Scientist: The target is a PEP-CTERM sorting domain-containing protein from Sphingomonadaceae.

Target sequence: MAMRMHAIALAALAGTVLTAAPAQAREVTVKVSARAMPWSPAVNRKLPFGRQDGAAPAMVFAGKLFEGVPVKFSATGTTSTAAGGERFGPAGQAGFVTDATRGNSGSWFPSYHADRAGYPAHLNQLIGAFVDADGKVVGKPFLIGARGEAVPPAGAVAITLGINDDIYADNEGEIVVTIDLPSPQVTIQ

Starting minibinder: NSLIININEEDGSIEITVGDRKFRVPKMSEEEREKLSKEFEKYKDTDEAAKVVAKTMLKKFKQHNVDVDEEDLLDFLKLMFMQLKEQNKQLEEQ

Co-folded model of the target and the binder:
């Protein structure tokens, strides 16, 4: 099922609307399903978590991300870890710290692999990663929540986003993430 | 110059930003998806397929007087192939 790849190739230039983009602001809005895993565990077998039963991560391709120049995130919306369950914002459940622990799956939460400077991590928390062109995480995954920033390491070409959980099958809801990507001019130091 | 591609999951449209220009690609019809799916079955899940698609897209961008970095486009296509393969694997397991 590769329909999206050819669709992008053929339809990209059938585009019907040209809008002047702001010269200094590159904002991208992306929806993150409550079922989204924060990276592909099949591609990143050294970063295993949970049952790996979630949807593919939300992904934003940004061409060449600029090493050392922070990417800024803000997020709204709610998710639950159970059908019909209580909903929580992107910061997650304040009363449920996951950090470097295992969940009911018997395996780690994604937060186990994250940059621990962002702990405490919480169930339902929005988490991101930078990936290379092969979908491999470069650097460490990072905790976001409702607001955050992360600095791309060398080799990053895309950002993946998902929810800090270890069992995804019954998750409901979505997070809307606004990503403020730096312009090329801000990378010259 | 810079290439940013975001797929709107809500309506399936694609937003492409090249430098300071922004394009919106509407959602494909079922007929277009089926035709492209059959055409793509000729290629294995390899860099070769990405190169072929990239050349087609570059020709289209060039026809609209848009300069796109081929390396960035190839990186994007490789990631999209991988994500689609992951989605297909998950659907088959469900």
């Amino acid at each position: 099922m590769a329909m999206r790849m050819h669709a992008i190739a053929l339809a990209a230039l059938a585009g019907t609307v040209l809008t002047a983009a702001p010269a200094q602001a590159r904002e991208v809005t992306v929806k993150v399903s409550a079922r989204a895993m924060p990276w592909s565990p099949a591609v990143n077998r050294k970063l295993p978590f949970g049952r790996q039963d979630g949807a593919a991560p939300a992904m934003v391709f940004a061409g060449k991300l600029f090493e050392g120049v922070p990417v800024k995130f803000s997020a709204t919306g709610t998710t639950s870890t159970a059908a019909g369950g209580e909903r929580f914002g992107p910061a997650g459940q304040a009363g449920f710290v996951t950090d470097a622990t295992r969940g009911n799956s018997g395996s780690w939460f994604p937060s186990y692999h994250a940059d621990r400077a962002g702990y405490p991590a919480h169930l339902n928390q929005l988490i991101g990663a930078f990936v290379d062109a092969d979908g491999k995480v470069v650097g460490k995954p990072f905790l976001i929540g409702a607001r955050g920033e992360a600095v791309p390491p060398a080799g990053a070409v895309a950002i993946t986003l998902g929810i800090n959980d270890d069992i995804y099958a019954d998750n409901e809801g979505e997070i809307v993430v606004t990503i403020d990507l730096p312009s090329p001019q801000v990378t010259i130091q | 110059n810079s290439l940013i591609i975001n797929i709107n999951e809500e309506d399936g449209s694609i937003e492409i930003t090249v430098g300071d220009r922004k394009f919106r690609v509407p959602k494909m019809s079922e007929e277009e998806r089926e035709k492209l799916s059959k055409e793509f079955e000729k290629y294995k899940d390899t860099d070769e397929a990405a190169k072929v698609v990239a050349k087609t897209m570059l020709k289209k961008f060039k026809q609209h007087n848009v300069d796109v970095d081929e390396e960035d486009l190839l990186d994007f296509l490789k990631l999209m192939f991988m994500q689609l393969k992951e989605q297909n694997k998950q659907l088959e397991e469900q």

Colleague: The structures and outcomes here are all predictions, with no binding measurements behind them.

Scientist: The first trial makes the binder loop mutations Asp20→Arg + Met28→Gln. Asp20 grazes target Ala21, and Met28 has no lasting contact. What happens?

Colleague: The design ranks about the same, so we keep the original. Gln28 reaches target Ala11 and Arg20 skims Ala21 through Ala23, contacts that apparently add little.

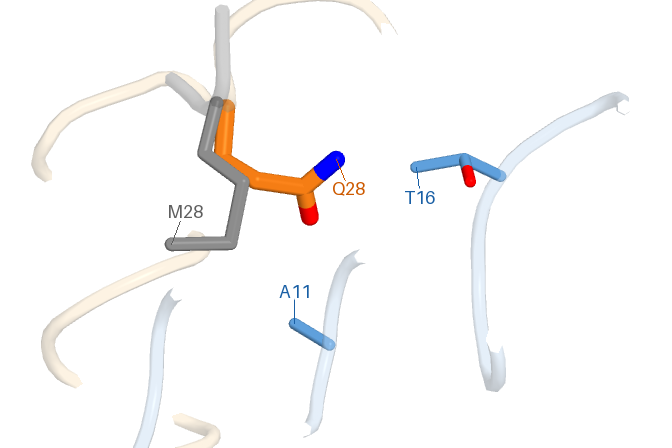
Met28→Gln near target Ala11 and Thr16, with the old side chain gray, the new orange and target residues blue. Dashes in these pictures mark polar contacts in a single prediction; the text follows the consensus of the predictions, so the two can differ.

Scientist: What about Ser2→Asp + Glu9→Ser, flanking the binder's first strand? Ser2 brushes target Arg26, while Glu9 holds nothing steadily.

Colleague: Computed binding goes up, making this the best design so far. In a shifted pose, Asp2 forms a salt bridge with target Arg26 and touches Leu65. Ser9 hydrogen-bonds to the backbone of target Lys31 and Ser33, perhaps because a smaller residue lets the chains approach. Either mutation could be responsible.

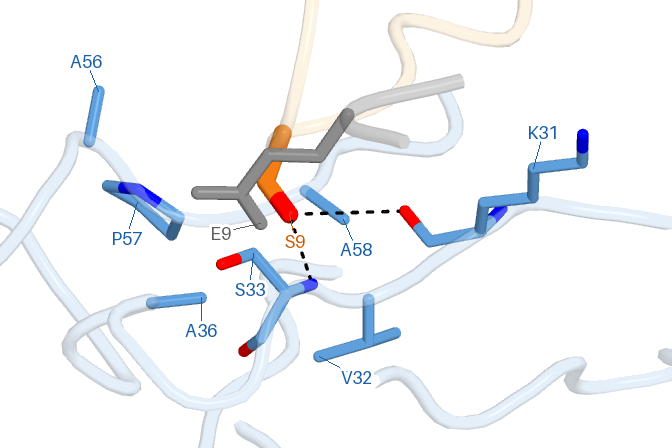
Glu9→Ser with target Lys31, Ser33 and Ala58, the old binder overlaid on the new pose.

Scientist: Next is Asp2→Gln + Ile4→Leu + Lys35→Arg. Asp2 has that salt bridge, strand residue Ile4 touches target Arg26, Leu65 and Leu181, and Lys35 in the first helix is free.

Colleague: That ranks lower and is dropped. The pose moves, neutral Gln2 loses the salt bridge, and Leu4 touches only target Ala62 and Leu181. Arg35 stays free, so the cost probably arises near the binder's N-terminus.

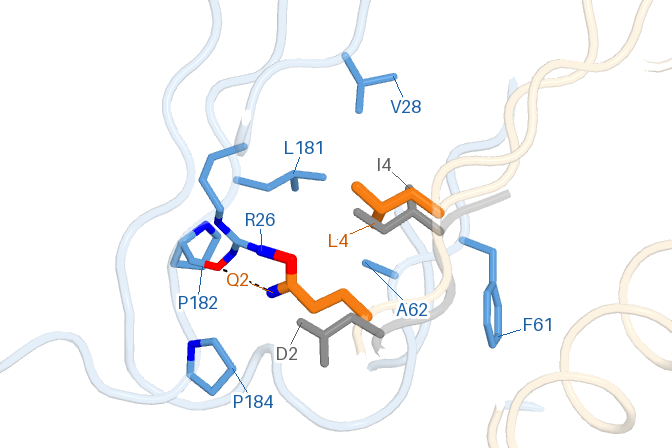
Ile4→Leu and Asp2→Gln with target Arg26, Ala62 and Leu181.

Scientist: And Glu10→Trp + Arg21→Gln + Glu39→Leu? Loop residue Glu10 and strand residue Arg21 graze target Ser33 and Thr19, respectively. Helical Glu39 pairs with target Arg4 and touches His6.

Colleague: It is expected to be a weaker binder, so we discard it. Trp10 rests against target Ser33 and Gln21 makes only glancing contacts. Leu39 loses both partners as the pose shifts, and the missing charge pair may contribute.

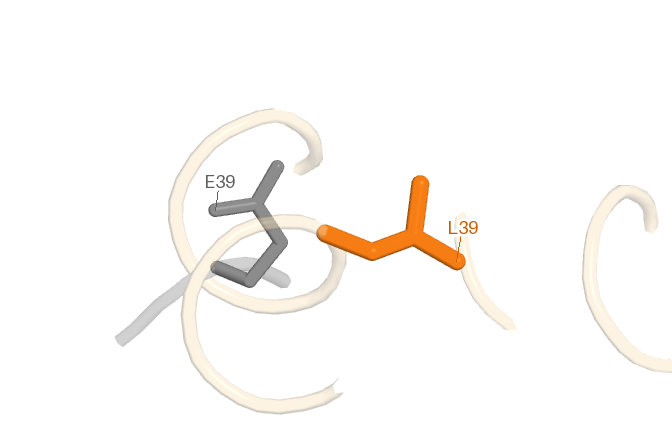
Glu39→Leu, with no target residue close enough to draw.

Scientist: In the binder's third helix, consider Asp75→Val + Met82→Ile + Gln90→Phe. Asp75 lies against target Phe61 and Ala133, Met82 skims Val43, Asp134 and Gly135, and Gln90 hydrogen-bonds to Gly54's backbone.

Colleague: This ranks far higher and becomes the best design so far. Val75 keeps the same neighbors, plausibly sparing the cost of burying a charge against nonpolar groups. Ile82 meets target Val43, and Phe90 covers Arg35, Gly54 and Ala55. The pose also adjusts, with binder Glu10 gaining a salt bridge to target Arg35, so no single mutation can take the credit.

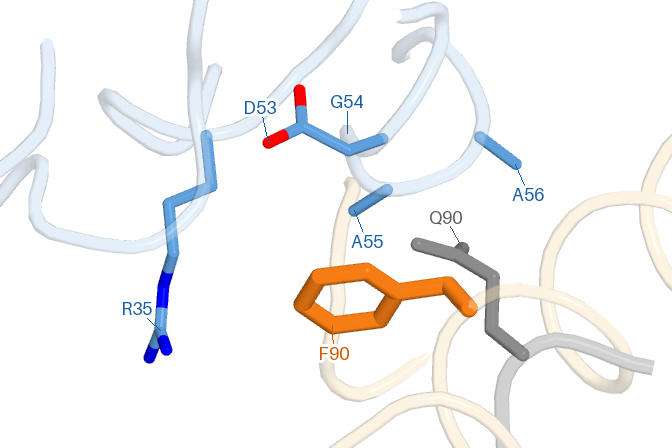
Gln90→Phe beside target Arg35, Gly54 and Ala55.

Scientist: How about Ile5→Val + Lys60→Gln + Met80→Tyr? Strand residue Ile5 shares backbone hydrogen bonding and side-chain contact with target Phe61. From the helices, Lys60 touches target Ala14, and Met80 touches His6 and Leu10.

Colleague: The combination is computed to be favorable and is carried forward. Val5 preserves both interactions, Tyr80 leans on target Leu10, and Gln60 just grazes Ala11. Contacts are mostly kept or lost, so they don't explain the gain.

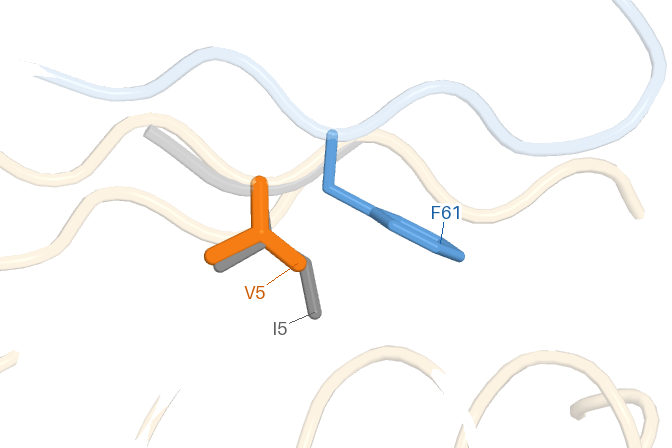
Ile5→Val beside target Phe61.

Scientist: Then Tyr43→Ile + Gln60→Tyr? Loop residue Tyr43 touches target Met3, and Gln60 has that faint contact with Ala11.

Colleague: Computed binding is essentially unchanged, and neither is kept. Ile43 switches to target Met5, and Tyr60 lies against Leu13 and Ala14. Extra packing on this nonpolar stretch seems to bring little.

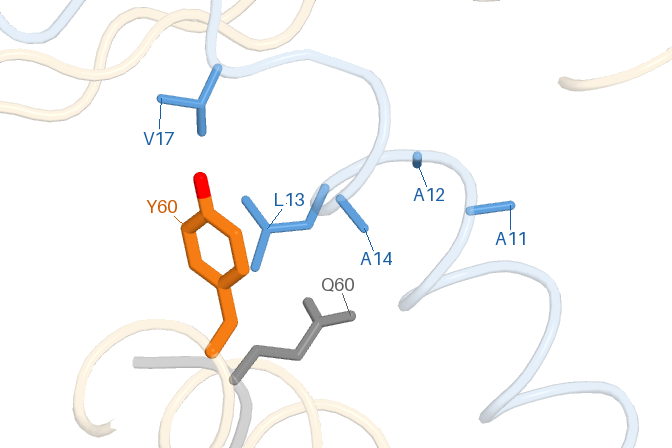
Gln60→Tyr near target Ala11, Leu13 and Ala14.

Scientist: What of Asn6→Ala + Glu32→Gln + Lys35→Ala? Strand residue Asn6 touches target Val28 and hydrogen-bonds to Thr29's backbone. The other two, in the first helix, lack steady partners.

Colleague: It ranks level with the best design so far, which stays. Ala6 trades its contacts for target Val30, while Gln32 and Ala35 brush Ile8. The Asn6 hydrogen bond therefore looks dispensable.

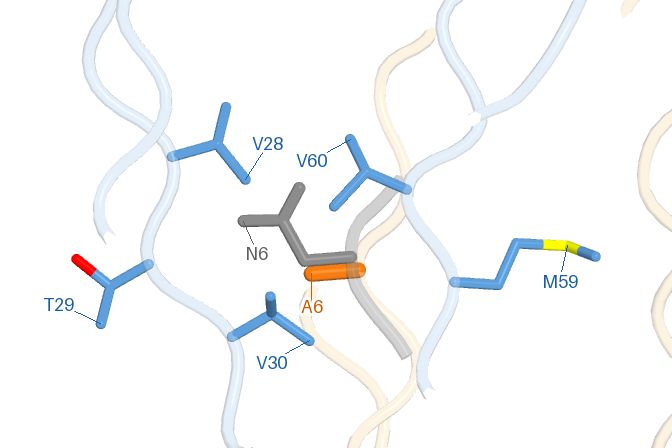
Asn6→Ala with target Val28, Thr29 and Val30.

Scientist: Now take Ile7→Ala + Phe23→Leu + Phe90→His. In the binder's strands, Ile7 pairs with target Met59 and Phe23 touches Leu18. Phe90 covers target Arg35, Gly54 and Ala55.

Colleague: Computed binding goes down, so we pass. Ala7 and Leu23 keep their partners with smaller side chains. His90 hydrogen-bonds to the backbone of target Asp53 and Gly54 but leaves Arg35. Reduced nonpolar surface at any of these sites could be the cause.

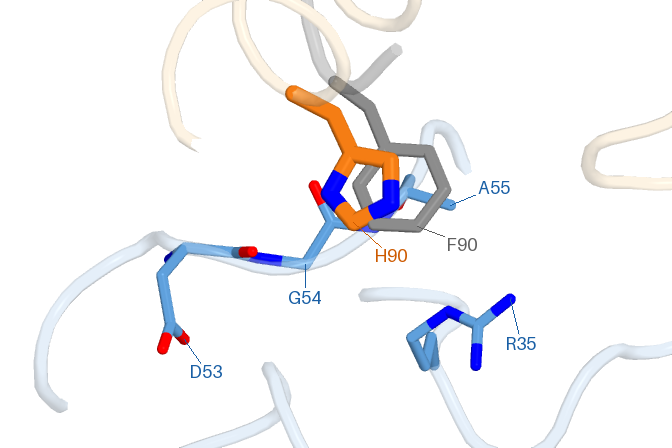
Phe90→His with target Arg35, Asp53, Gly54 and Ala55.

Scientist: And Asn6→Asp + Phe76→Tyr + Tyr80→Phe? Asn6 still meets target Val28 and Thr29. In the third helix, Phe76 touches target Phe61 and Tyr80 touches Leu10.

Colleague: This is expected to be a much weaker binder and is set aside. Asp6 keeps target Val28 but loses the hydrogen bond, Tyr76 stays on Phe61, and Phe80 disengages. Since Ala6 was tolerated without that bond, likelier causes are a charge or hydroxyl in nonpolar surroundings, or the lost Leu10 contact.

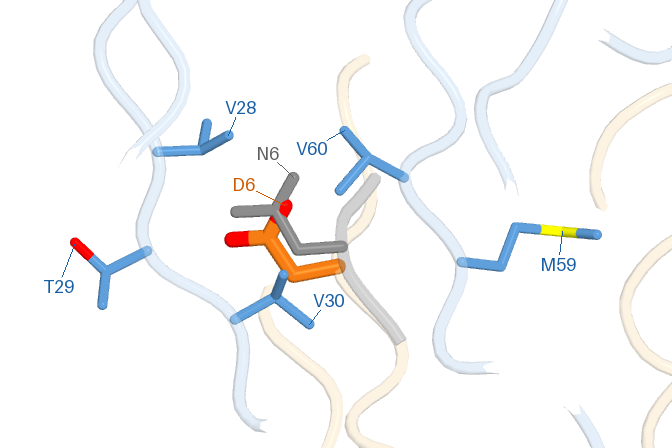
Asn6→Asp near target Val28, Thr29 and Val30.

Scientist: What do the helix mutations Phe40→Tyr + Lys78→His do? Phe40 has no regular partner, and Lys78 forms a salt bridge with target Asp134.

Colleague: They are computed to be unfavorable and aren't adopted. Tyr40 gains target His6, but His78 offers Asp134 only a hydrogen bond. Histidine is shorter and mostly neutral, so it may be a poor substitute. Binder Asp2 and Ile4 also lose target Leu65.

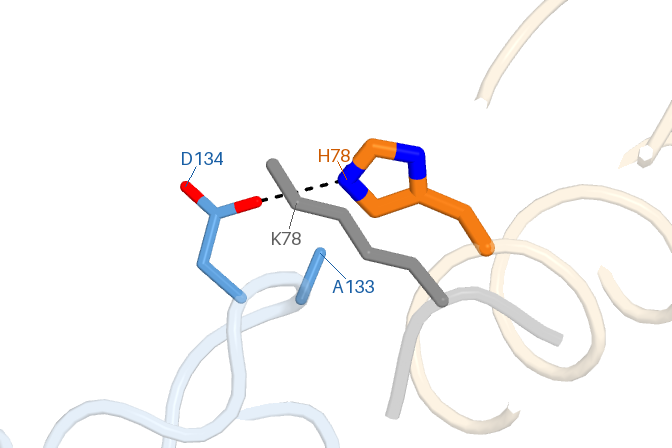
Lys78→His beside target Ala133 and Asp134.

Scientist: Consider Asp2→Ser + Lys22→Arg + Phe90→Lys. Asp2 now touches only target Leu65, strand residue Lys22 pairs with Thr19's backbone and touches Ala21, and Phe90 still covers Arg35, Gly54 and Ala55.

Colleague: That ranks worse, leaving the best design so far in place. Ser2 detaches and Arg22 loses the backbone pairing. Lys90 hydrogen-bonds to the backbone of target Gln52 and Gly54 but leaves Arg35, which may repel it. Binder Glu10 loses its salt bridge there too, so several causes are possible.

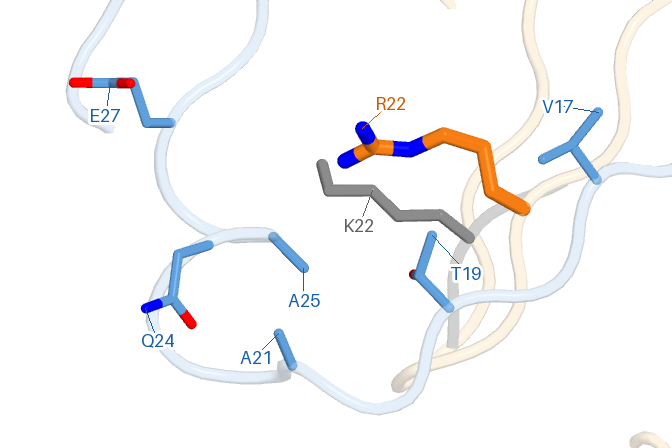
Lys22→Arg near target Thr19, Ala21, Gln24 and Glu27.

Scientist: How does Glu32→Gln + His64→Arg fare? Both sit in binder helices, Glu32 without a partner and His64 brushing target Leu18.

Colleague: The ranking hardly moves, and we keep neither. Gln32 remains free and Arg64 only grazes target Leu13, suggesting both positions are peripheral.

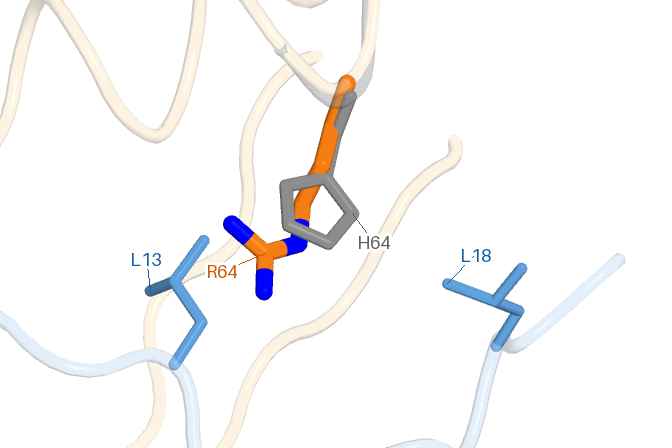
His64→Arg near target Leu13 and Leu18.

Scientist: And Val5→Met + Gln83→Trp? Val5 pairs with and leans against target Phe61. Gln83, in the third helix, touches target Met59 and hydrogen-bonds to Pro57's backbone.

Colleague: Computed binding holds steady, so these are left out. Met5 loses the side-chain contact, and Trp83 trades target Met59 for Ala56. Both retain their hydrogen bonds, which may be why the swaps are tolerated.

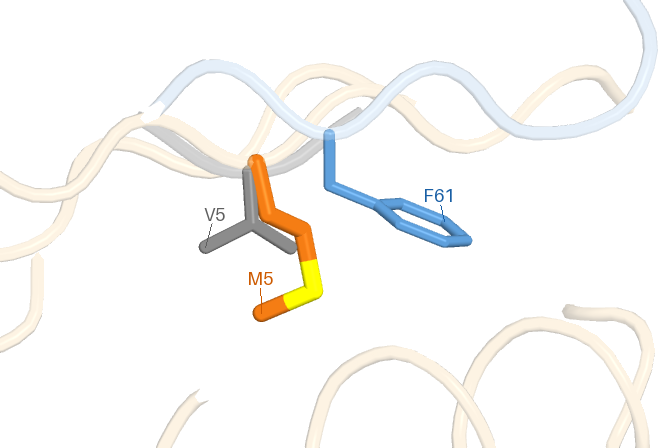
Val5→Met beside target Phe61.

Scientist: What about Leu77→Phe + Leu79→Phe + Glu86→Asp, along the third helix? Leu77 skims target Leu10, and Leu79 sits against Met59 and Phe61. Glu86 touches target Met37 and Ala56 and hydrogen-bonds to Ser40.

Colleague: It ranks far lower and is not kept. Phe77 has no stable contact, and the shorter Asp86 exchanges its partners for target Val43. Phe79 additionally reaches target Val131, Ala133, Val157 and Ala158, but the pose shifts, and binder Leu3 and Val5 lose their side-chain contacts with target Phe61. The ring may be too bulky, though the lost Ser40 bond could also matter.

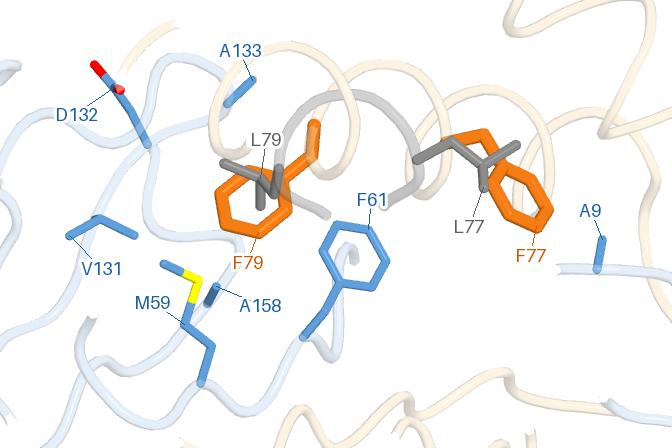
Leu79→Phe and Leu77→Phe with target Met59, Phe61, Val131 and Ala133.

Scientist: Which design is best overall?

Colleague: The one carrying Ser2→Asp + Ile5→Val + Glu9→Ser + Lys60→Gln + Asp75→Val + Met80→Tyr + Met82→Ile + Gln90→Phe. It ranks far above the start, and its interface is predicted with confidence.

Final sequence: NDLIVNINSEDGSIEITVGDRKFRVPKMSEEEREKLSKEFEKYKDTDEAAKVVAKTMLKQFKQHNVDVDEEDLLVFLKLYFIQLKEQNKFLEEQ

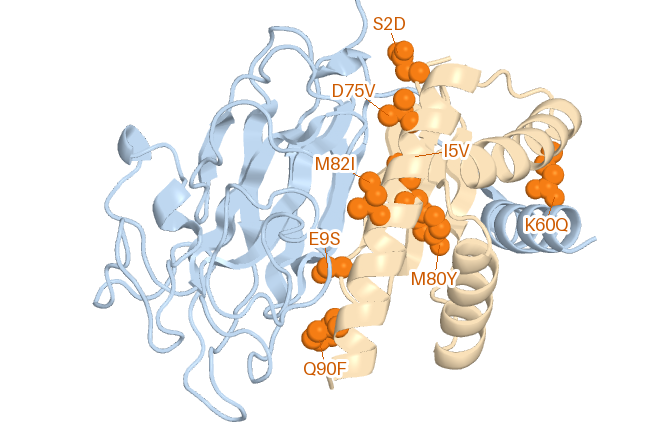
The final complex, with the target pale blue, the binder pale orange and mutated side chains as orange spheres.

Scientist: What does this target want from a binder?

Colleague: The predictions favor a binder strand whose positions 5 and 7 pair with the backbone of target Phe61 and Met59, followed by a small Ser9 bonding to Lys31 and Ser33. Around target Phe61 they favor nonpolar side chains: binder Leu3, Val5, Val75, Phe76 and Leu79. Aromatic Tyr80 suits target Leu10, and Phe90 suits the patch at Arg35, Gly54 and Ala55. Among charged residues, they favor binder Lys78 opposite target Asp134, Glu10 opposite Arg35, Glu86 reaching Ser40, and keeping Asp2.

The designs that rank lower suggest avoiding added charge or hydroxyls at binder positions 6 and 76, extra bulk at 79, polar replacements at 90, and broken salt bridges. Because the mutations came in groups, each of these preferences is an inference.